A nanobody against a radical SAM protein from Zestosphaera tikiterensis

The surface covered by the binder is a stretch of largely nonpolar strands, bordered by loops and a short helical segment that carries a tryptophan. It belongs to a radical SAM core domain-containing protein from Zestosphaera tikiterensis, and the sequence shown may represent a single domain. The binder is a nanobody (VHH) of 113 residues. All structures and binding outcomes here are computational estimates, and none has been measured.

Target sequence: MPPTHIKHHHQNKLEETATYKLFIPALKGRLSVVSLTSGGIVKIDWKAWTPQVYEALTGVNGVKAVERVKENVKLVNELSTSRPEPPLLVVSTLLVPGYVTIEEVEHIAEFLANVNPNIPYVLLAFYPKHLMSDLPTTSREHAFKAYEVARNAGLKEVFIGNVWLLSNSYTVKT

Starting nanobody: EVQLVESGGGVVQPGGSLRLSCVASRIDVANSEMAWYRQTPGNQRDWLATIIFGIFTSYADSVKGRFTVSRDNAKNTVYLQMNSLRPEDTALYYCRDEWLEYWGQGTLVTVSS

In silico complex, binder last:
Amino acid sequence: MPPTHIKHHHQNKLEETATYKLFIPALKGRLSVVSLTSGGIVKIDWKAWTPQVYEALTGVNGVKAVERVKENVKLVNELSTSRPEPPLLVVSTLLVPGYVTIEEVEHIAEFLANVNPNIPYVLLAFYPKHLMSDLPTTSREHAFKAYEVARNAGLKEVFIGNVWLLSNSYTVKT
Amino acid sequence: EVQLVESGGGVVQPGGSLRLSCVASRIDVANSEMAWYRQTPGNQRDWLATIIFGIFTSYADSVKGRFTVSRDNAKNTVYLQMNSLRPEDTALYYCRDEWLEYWGQGTLVTVSS
Repeated sequence: MPPTHIKHHHQNKLEETATYKLFIPALKGRLSVVSLTSGGIVKIDWKAWTPQVYEALTGVNGVKAVERVKENVKLVNELSTSRPEPPLLVVSTLLVPGYVTIEEVEHIAEFLANVNPNIPYVLLAFYPKHLMSDLPTTSREHAFKAYEVARNAGLKEVFIGNVWLLSNSYTVKT
Repeated sequence: EVQLVESGGGVVQPGGSLRLSCVASRIDVANSEMAWYRQTPGNQRDWLATIIFGIFTSYADSVKGRFTVSRDNAKNTVYLQMNSLRPEDTALYYCRDEWLEYWGQGTLVTVSS
């Protein structure tokens, strides 16, 4: 059993793609290399570009977390050259109103595009089900502007997840 | 309210096949991450398969090559095609919306001779 899901000194084995959401946020960029022969996908939840915003959203050391996410994206992307289909790496960002601005998305997308413009990038609509229940859901303007800046940064595969949850409760400034 | 309703479970002989369905309401399966899990008595739910945006798929080693996840966007439904079933596949099968963390109520699969 293993970490034979993979390996490298990370323990995210699981369970791997289904539990990666819990693993990645909690371990701050720790990665388990999903077995390339199993067809697993590594999903990296990139919470924010700015360390202070990352720390505000997660409670962990934001400087270390952002640096670890950058390192993990590069590592997994290098591994993806041995298995391009399905893509080994997917990156996502939750569009938390008031925290994850258009500029946060732009910086993340620029980094991803410089690493590999074909990395799928998912912009997730925020739904106040658990924490931060006093915030609205992500506005349509927020999501679509984030989509546009991510595309303009050079990413070729950008998606908006949970698009049916988008609201009109606020506008964003560029 | 989000609802996920699984169906298609039943009794099947070893080597047989079943197709499970998960009909979703108040979410759009084409723009979500959907997954299948199963649970045997006294154990935690085990992840089996994931489909993201209806196109990116991933499988647990125990079912890879035997199970296939797919969707029908017009019916807002996710499927789990289960082939070459074994007695150890006997379990309660659940679908889940991973991003919003909603579960269905489950459908029972029994593989017995």

Residues are numbered sequentially along each chain, without an antibody numbering scheme. At the outset, the binder's CDR1 lies against target N162, V163 and W164 and forms a salt bridge with target K43. CDR2 covers target G40, I41, P87 and F159, while CDR3 extends from target V122 and L124 to K129. Each trial makes a substitution in the template, meaning the best design so far, and is judged against it.

Trial 1. F53L is classified as affinity-enhancing in the prediction. In CDR2, the phenylalanine rests on target V122, F159 and G161, whereas leucine keeps only F159. The binder shifts, with its I52 leaving target K43 and its L100 leaving target Y127. The lost contacts do not explain the gain, although a smaller nonpolar side chain may let the loops settle more comfortably. F53L enters the template.

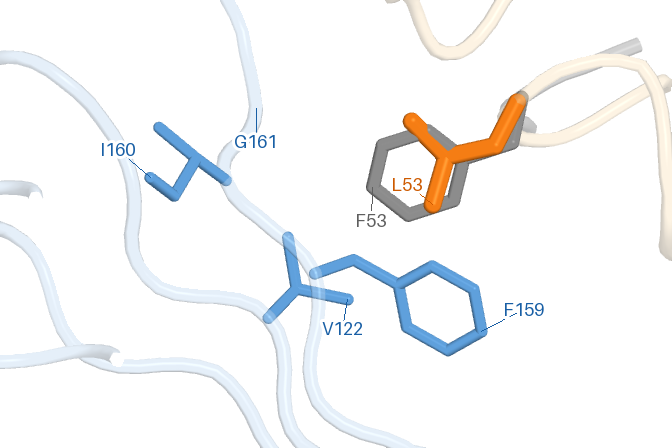
F53L beside target V122, F159, I160 and G161, with the old side chain in gray, the new one in orange and target residues in blue. Throughout, dashed lines are the polar contacts of just the one model drawn; the discussion ignores those that don't recur across predictions.

Trial 2. The I27T variant has predicted binding on par with that of the template. Threonine touches target W164 from CDR1 just as isoleucine does, suggesting that either branched side chain suffices. The pose moves, and binder N31 gives up its contact with target G161 and its side-chain hydrogen bonds to the backbone of I160 and N162, at no evident net cost. The template keeps I27.

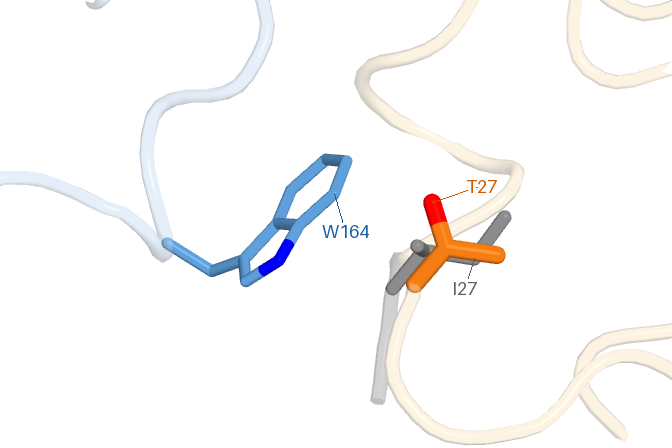
I27T beside target W164.

Trial 3. For N31D, binding is expected to fall sharply. In the template, this CDR1 asparagine lies along target G161 to V163 and hydrogen-bonds to the backbone of I160, N162 and V163. The variant has no reliable bound structure. Aspartate is similar in shape but charged and unable to donate a side-chain hydrogen bond, which probably suits it poorly to a site lined by backbone carbonyls. N31 stays.

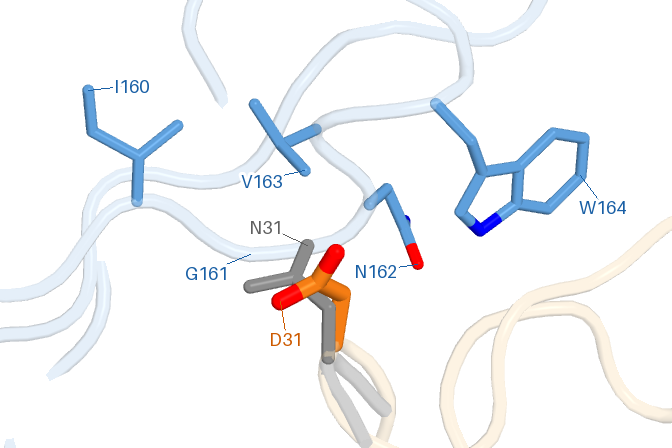
N31D with target residues I160 through W164.

Trial 4. The F56Y variant's predicted affinity sinks far below that of the template. The CDR2 phenylalanine sits against target P87, P120 and F159, all nonpolar, and with tyrosine the complex cannot be placed with confidence. The added hydroxyl may crowd this site or lose its water without finding a partner. The substitution is discarded.

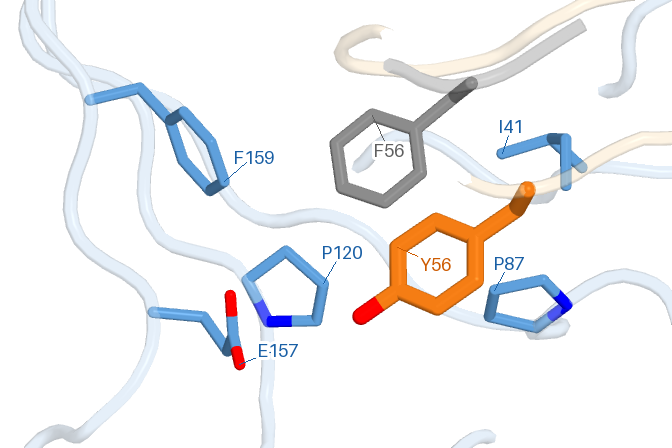
F56Y among target I41, P87, P120, E157 and F159.

Trial 5. In this binder, S32R is predicted to reduce binding greatly. The CDR1 serine only grazes target N162 and W164, and the arginine variant yields no dependable pose. A long, charged side chain plausibly cannot fit where the serine lies, so a residue with little contact is not necessarily free to grow. Serine is retained.

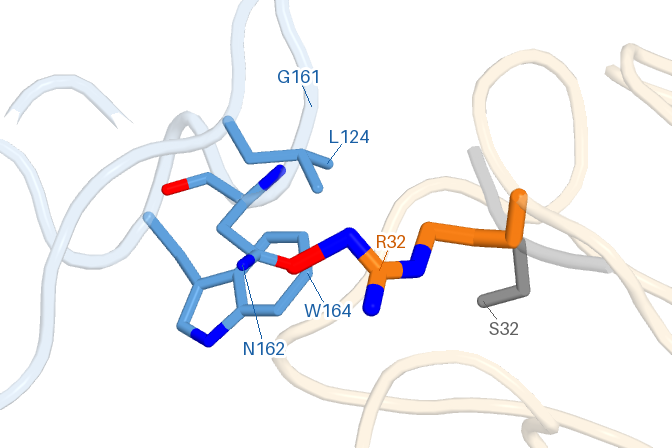
S32R near target L124, G161, N162 and W164.

Trial 6. W99M falls into the strongly affinity-reducing class, by computation. The CDR3 tryptophan spreads over target V122, L124, G161 and N162, while the methionine variant has no well-defined binding mode. Glycine leaves a strand's surface open to a broad, flat ring, and a thin, flexible chain probably cannot cover the same area. The template keeps W99.

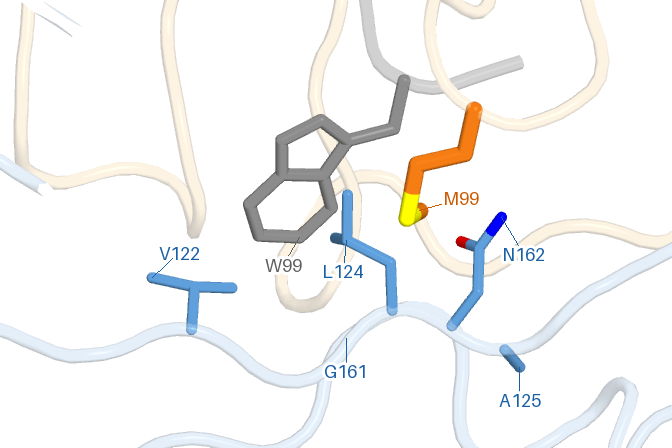
W99M against target V122, L124, A125, G161 and N162.

Trial 7. For the D28E variant, modelled binding is stronger than that of the template. Both acidic residues touch target W164 from CDR1, but the pose adjusts. Binder K64, in the framework, gains a hydrogen bond to the backbone of target S38, and binder N31 loses the same contacts as in trial 2. The extra methylene may let the side chain lie along the tryptophan while its charge remains in water. D28E joins F53L in the template.

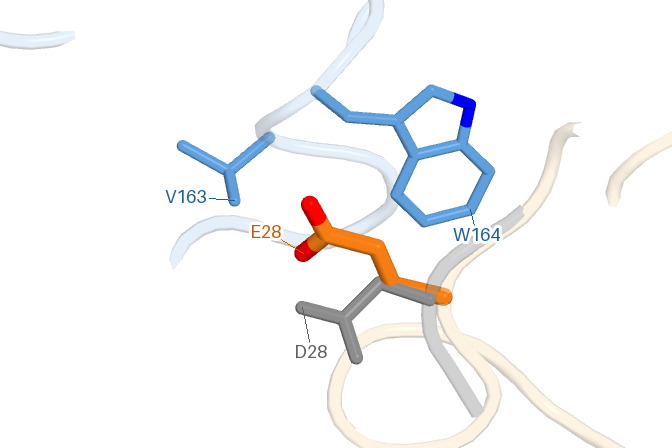
D28E beside target V163 and W164.

Trial 8. With E28I, binding is expected to drop steeply. Glutamate rests on target W164, but isoleucine makes no stable contact with the target. In the shifted pose, binder I52 reaches target I41, while binder I55 leaves F159 and binder W99 leaves N162. An aromatic neighbour evidently does not guarantee a benefit from hydrophobicity, and branching or loss of charge may disturb the loop. E28 remains.

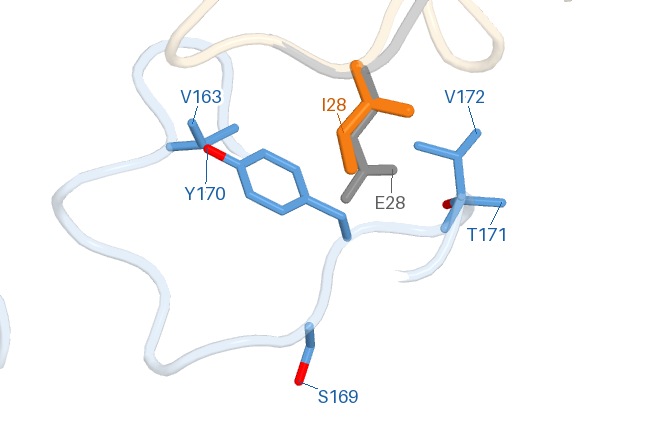
E28I, with the earlier binder laid onto the new pose, shown with target V163 and S169 through V172.

Trial 9. The S58Y variant's affinity probably rises above that of the template, according to the calculation. Serine in CDR2 touches target G40 and I41, whereas tyrosine lies against I41, P86 and P87 and hydrogen-bonds to the P87 backbone. As the binder shifts, its Y59 forms a main-chain hydrogen bond with target G39, and its L100 leaves target L165. Aromatic rings pair well with prolines, and this packing together with the new hydrogen bonds likely accounts for the gain. S58Y is carried forward.

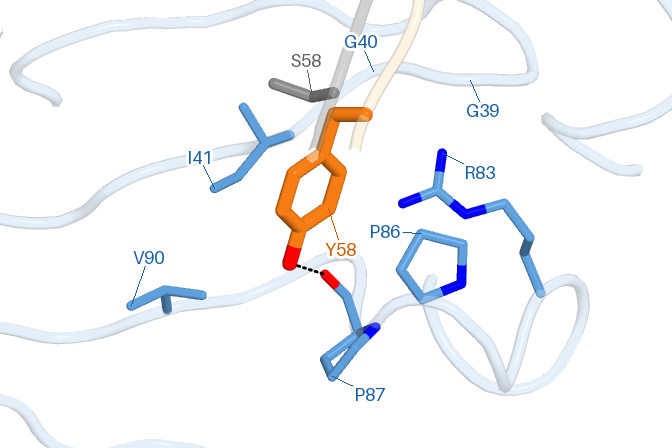
S58Y with target G39, G40, I41, R83, P86, P87 and V90.

Trial 10. In this binder, E33D weakens predicted binding severely. The CDR1 glutamate lies against target K43 and forms a salt bridge with it, and no trustworthy complex emerges with aspartate. Because the charge is conserved, the likely problem is reach: the shorter side chain may not meet the lysine from the same backbone position. Glutamate is kept.

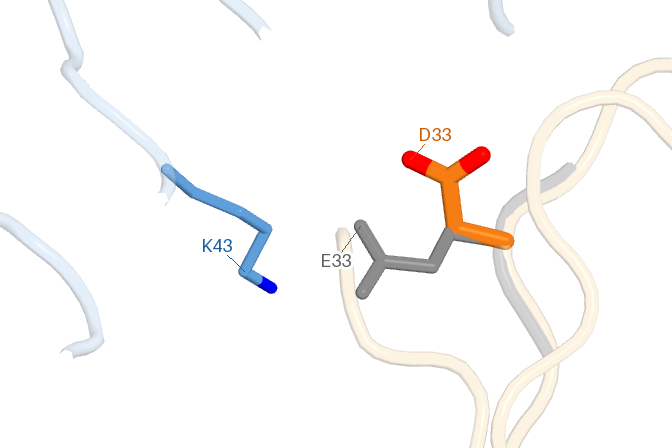
E33D and target K43, with the variant laid onto the earlier design's pose.

Trial 11. Y58V is classed as strongly affinity-reducing in the model. Valine touches target G40 and I41, as serine did, giving up the tyrosine's packing on P86 and P87 and its hydrogen bond. The pose changes, separating binder I55 from target F159, Y59 from G39, and L100 from N162. A short nonpolar side chain appears unable to span the distance to the prolines. Y58 stays.

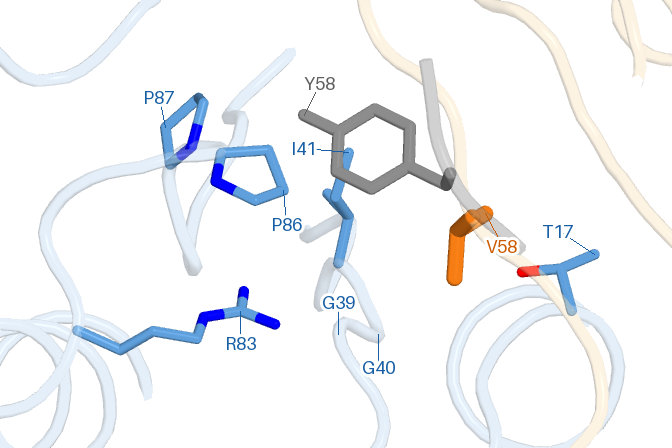
Y58V near target G39, G40, I41, R83, P86 and P87.

Trial 12. The N31F variant shows far weaker computed binding than the template. Here the asparagine touches target V163 and W164, and its main chain hydrogen-bonds to that of N162. With phenylalanine, the placement of the binder is uncertain. Despite the nonpolar neighbours, a ring may be too bulky to allow the backbones this close approach. The substitution is set aside.

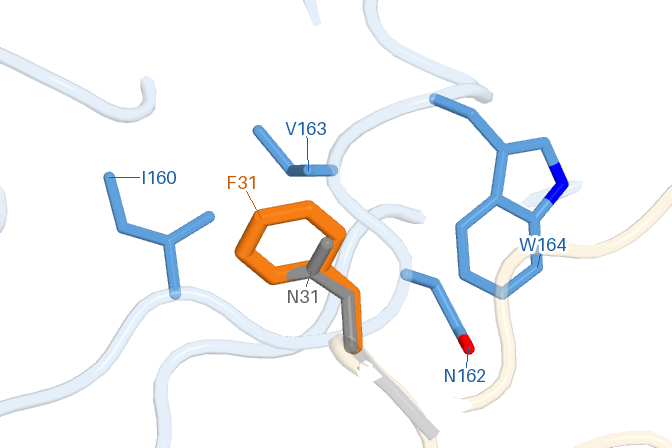
N31F with target I160, N162, V163 and W164, the variant laid onto the earlier design's pose.

Trial 13. For T57V, the model expects binding to hold. Threonine and valine are nearly the same shape, and each only brushes target P86 from CDR2. The hydroxyl therefore seems to contribute little, and a methyl in its place adds nothing evident. The template retains T57.

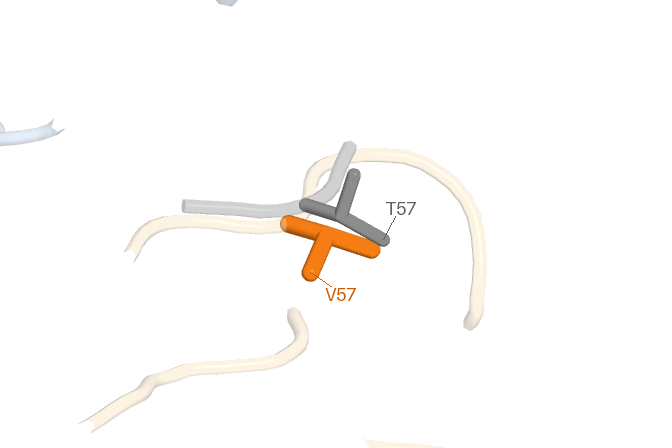
T57V, with no target residue close enough to be drawn.

Trial 14. The Y58F variant's affinity is predicted to lie far below that of the template. Phenylalanine preserves the packing on target I41, P86 and P87 but cannot hydrogen-bond to the P87 backbone. Binder I55 also loses target F159, and binder L100 loses N162. Since the side chains differ only by the hydroxyl, that group appears essential to the benefit of tyrosine, perhaps by fixing the ring and its loop in place. Tyrosine is retained.

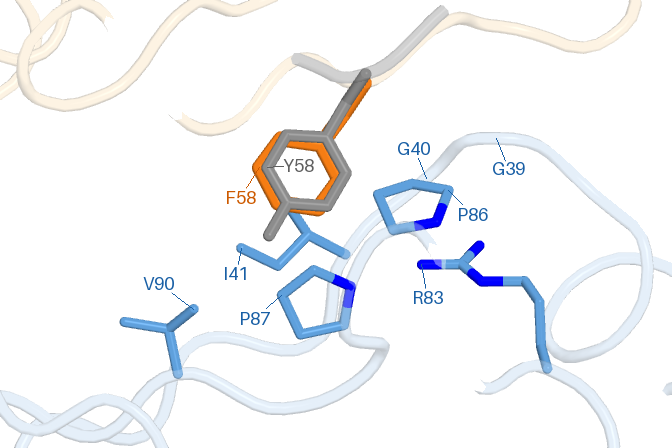
Y58F beside target G39, G40, I41, R83, P86, P87 and V90.

Trial 15. In this binder, L53W causes a large loss of predicted binding. Leucine rests on target F159, and the tryptophan variant has no credible docked arrangement. Together with trial 1, this suggests limited room, since leucine is preferred to phenylalanine and the still larger tryptophan is not accommodated. L53 stays.

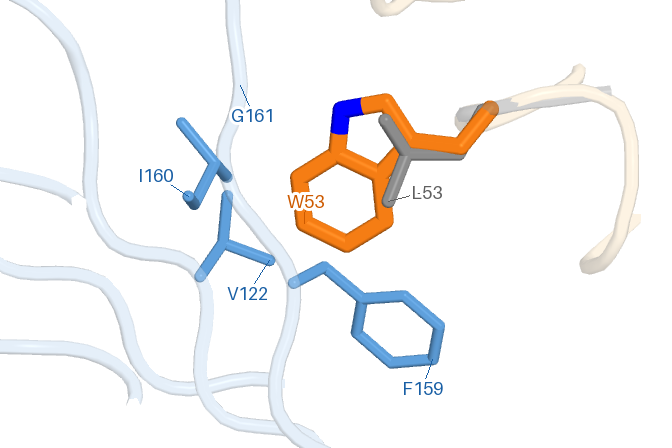
L53W with target V122, F159, I160 and G161, the variant laid onto the earlier design's pose.

Trial 16. N31W receives a predicted classification of strongly affinity-reducing. Asparagine lies close against target N162, V163 and W164, whereas tryptophan leaves the binding mode unresolved. The results with aspartate, phenylalanine and tryptophan together suggest that this position needs a side chain that is both compact and uncharged. The template is unchanged.

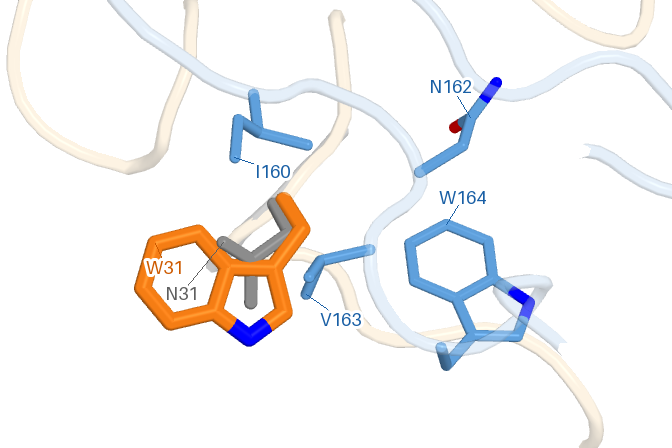
N31W beside target I160, N162, V163 and W164, the variant laid onto the earlier design's pose.

Trial 17. For the E98N variant, estimated binding is much weaker than that of the template. This CDR3 glutamate makes only marginal contact with target K43, yet its replacement leaves no convincing pose. Direct contacts do not explain so large an effect. The charge may attract the lysine from a distance, or the residue may help shape CDR3. E98 is kept.

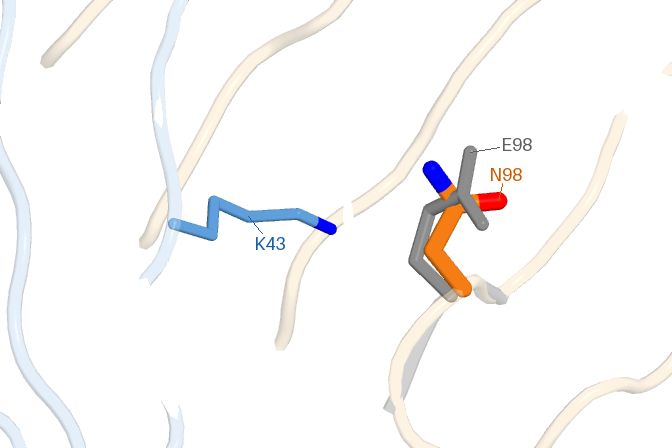
E98N and target K43, with the variant laid onto the earlier design's pose.

Trial 18. With F56M, binding is expected to decline heavily. Phenylalanine contacts target P87, P120 and F159, while methionine gives no reliably positioned complex. Methionine preserves nonpolar character without the ring, and tyrosine in trial 4 preserves the ring but adds a polar group, so the site seems to require a plain aromatic side chain. F56 remains.

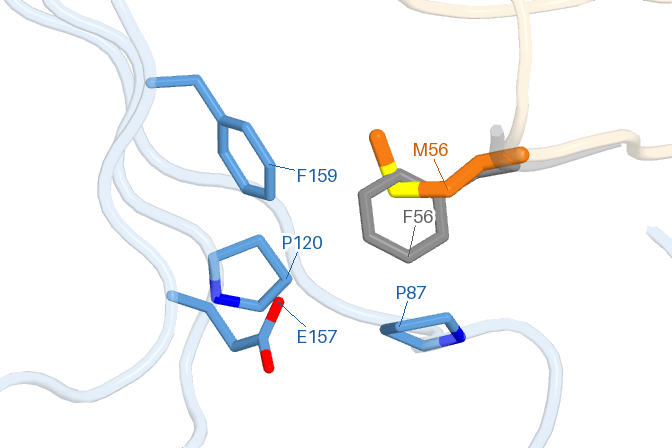
F56M among target P87, P120, E157 and F159, the variant laid onto the earlier design's pose.

The best design overall is D28E+F53L+S58Y, which is predicted to bind far better than the starting nanobody and has a confidently modelled interface.

Final nanobody: EVQLVESGGGVVQPGGSLRLSCVASRIEVANSEMAWYRQTPGNQRDWLATIILGIFTYYADSVKGRFTVSRDNAKNTVYLQMNSLRPEDTALYYCRDEWLEYWGQGTLVTVSS

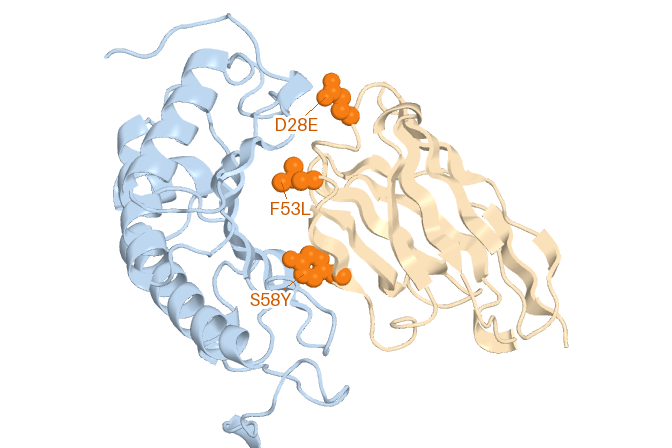
The whole final complex, with the target in pale blue, the binder in pale orange and the side chains that differ from the start as orange spheres.

Across the target's nonpolar strands and neighbouring prolines, the predictions favor closely fitted hydrophobic side chains. Binder W99 supplies a broad ring over target V122, L124 and G161, binder F56 a plain ring against P87, P120 and F159, and binder L53 a medium-sized aliphatic group on F159. Target I41, P86 and P87 are best served by tyrosine at binder position 58, whose hydroxyl reaches the P87 backbone. Nearby, binder Y59 pairs its main chain with target G39, and framework residues W47 and D61 contact target G40 and S38 respectively, although these binder positions are not tested by substitution.

Around target N162 to W164, the predictions favor compact, neutral asparagine at binder position 31, a small residue at 32 and glutamate at 28. Near target K43, they favor keeping glutamate at both 33 and 98. Binder positions 27 and 57 tolerate the conservative changes tried, without gain. The changes to avoid, on this computed evidence, are added bulk at 31, 32 or 53, a negative charge at 31, isoleucine at 28, a shortened acid at 33, a neutral amide at 98, and methionine in place of the rings at 56 and 99. A ring hydroxyl is disfavored at 56 and favored at 58, so it is best placed where the target offers it a hydrogen-bonding partner.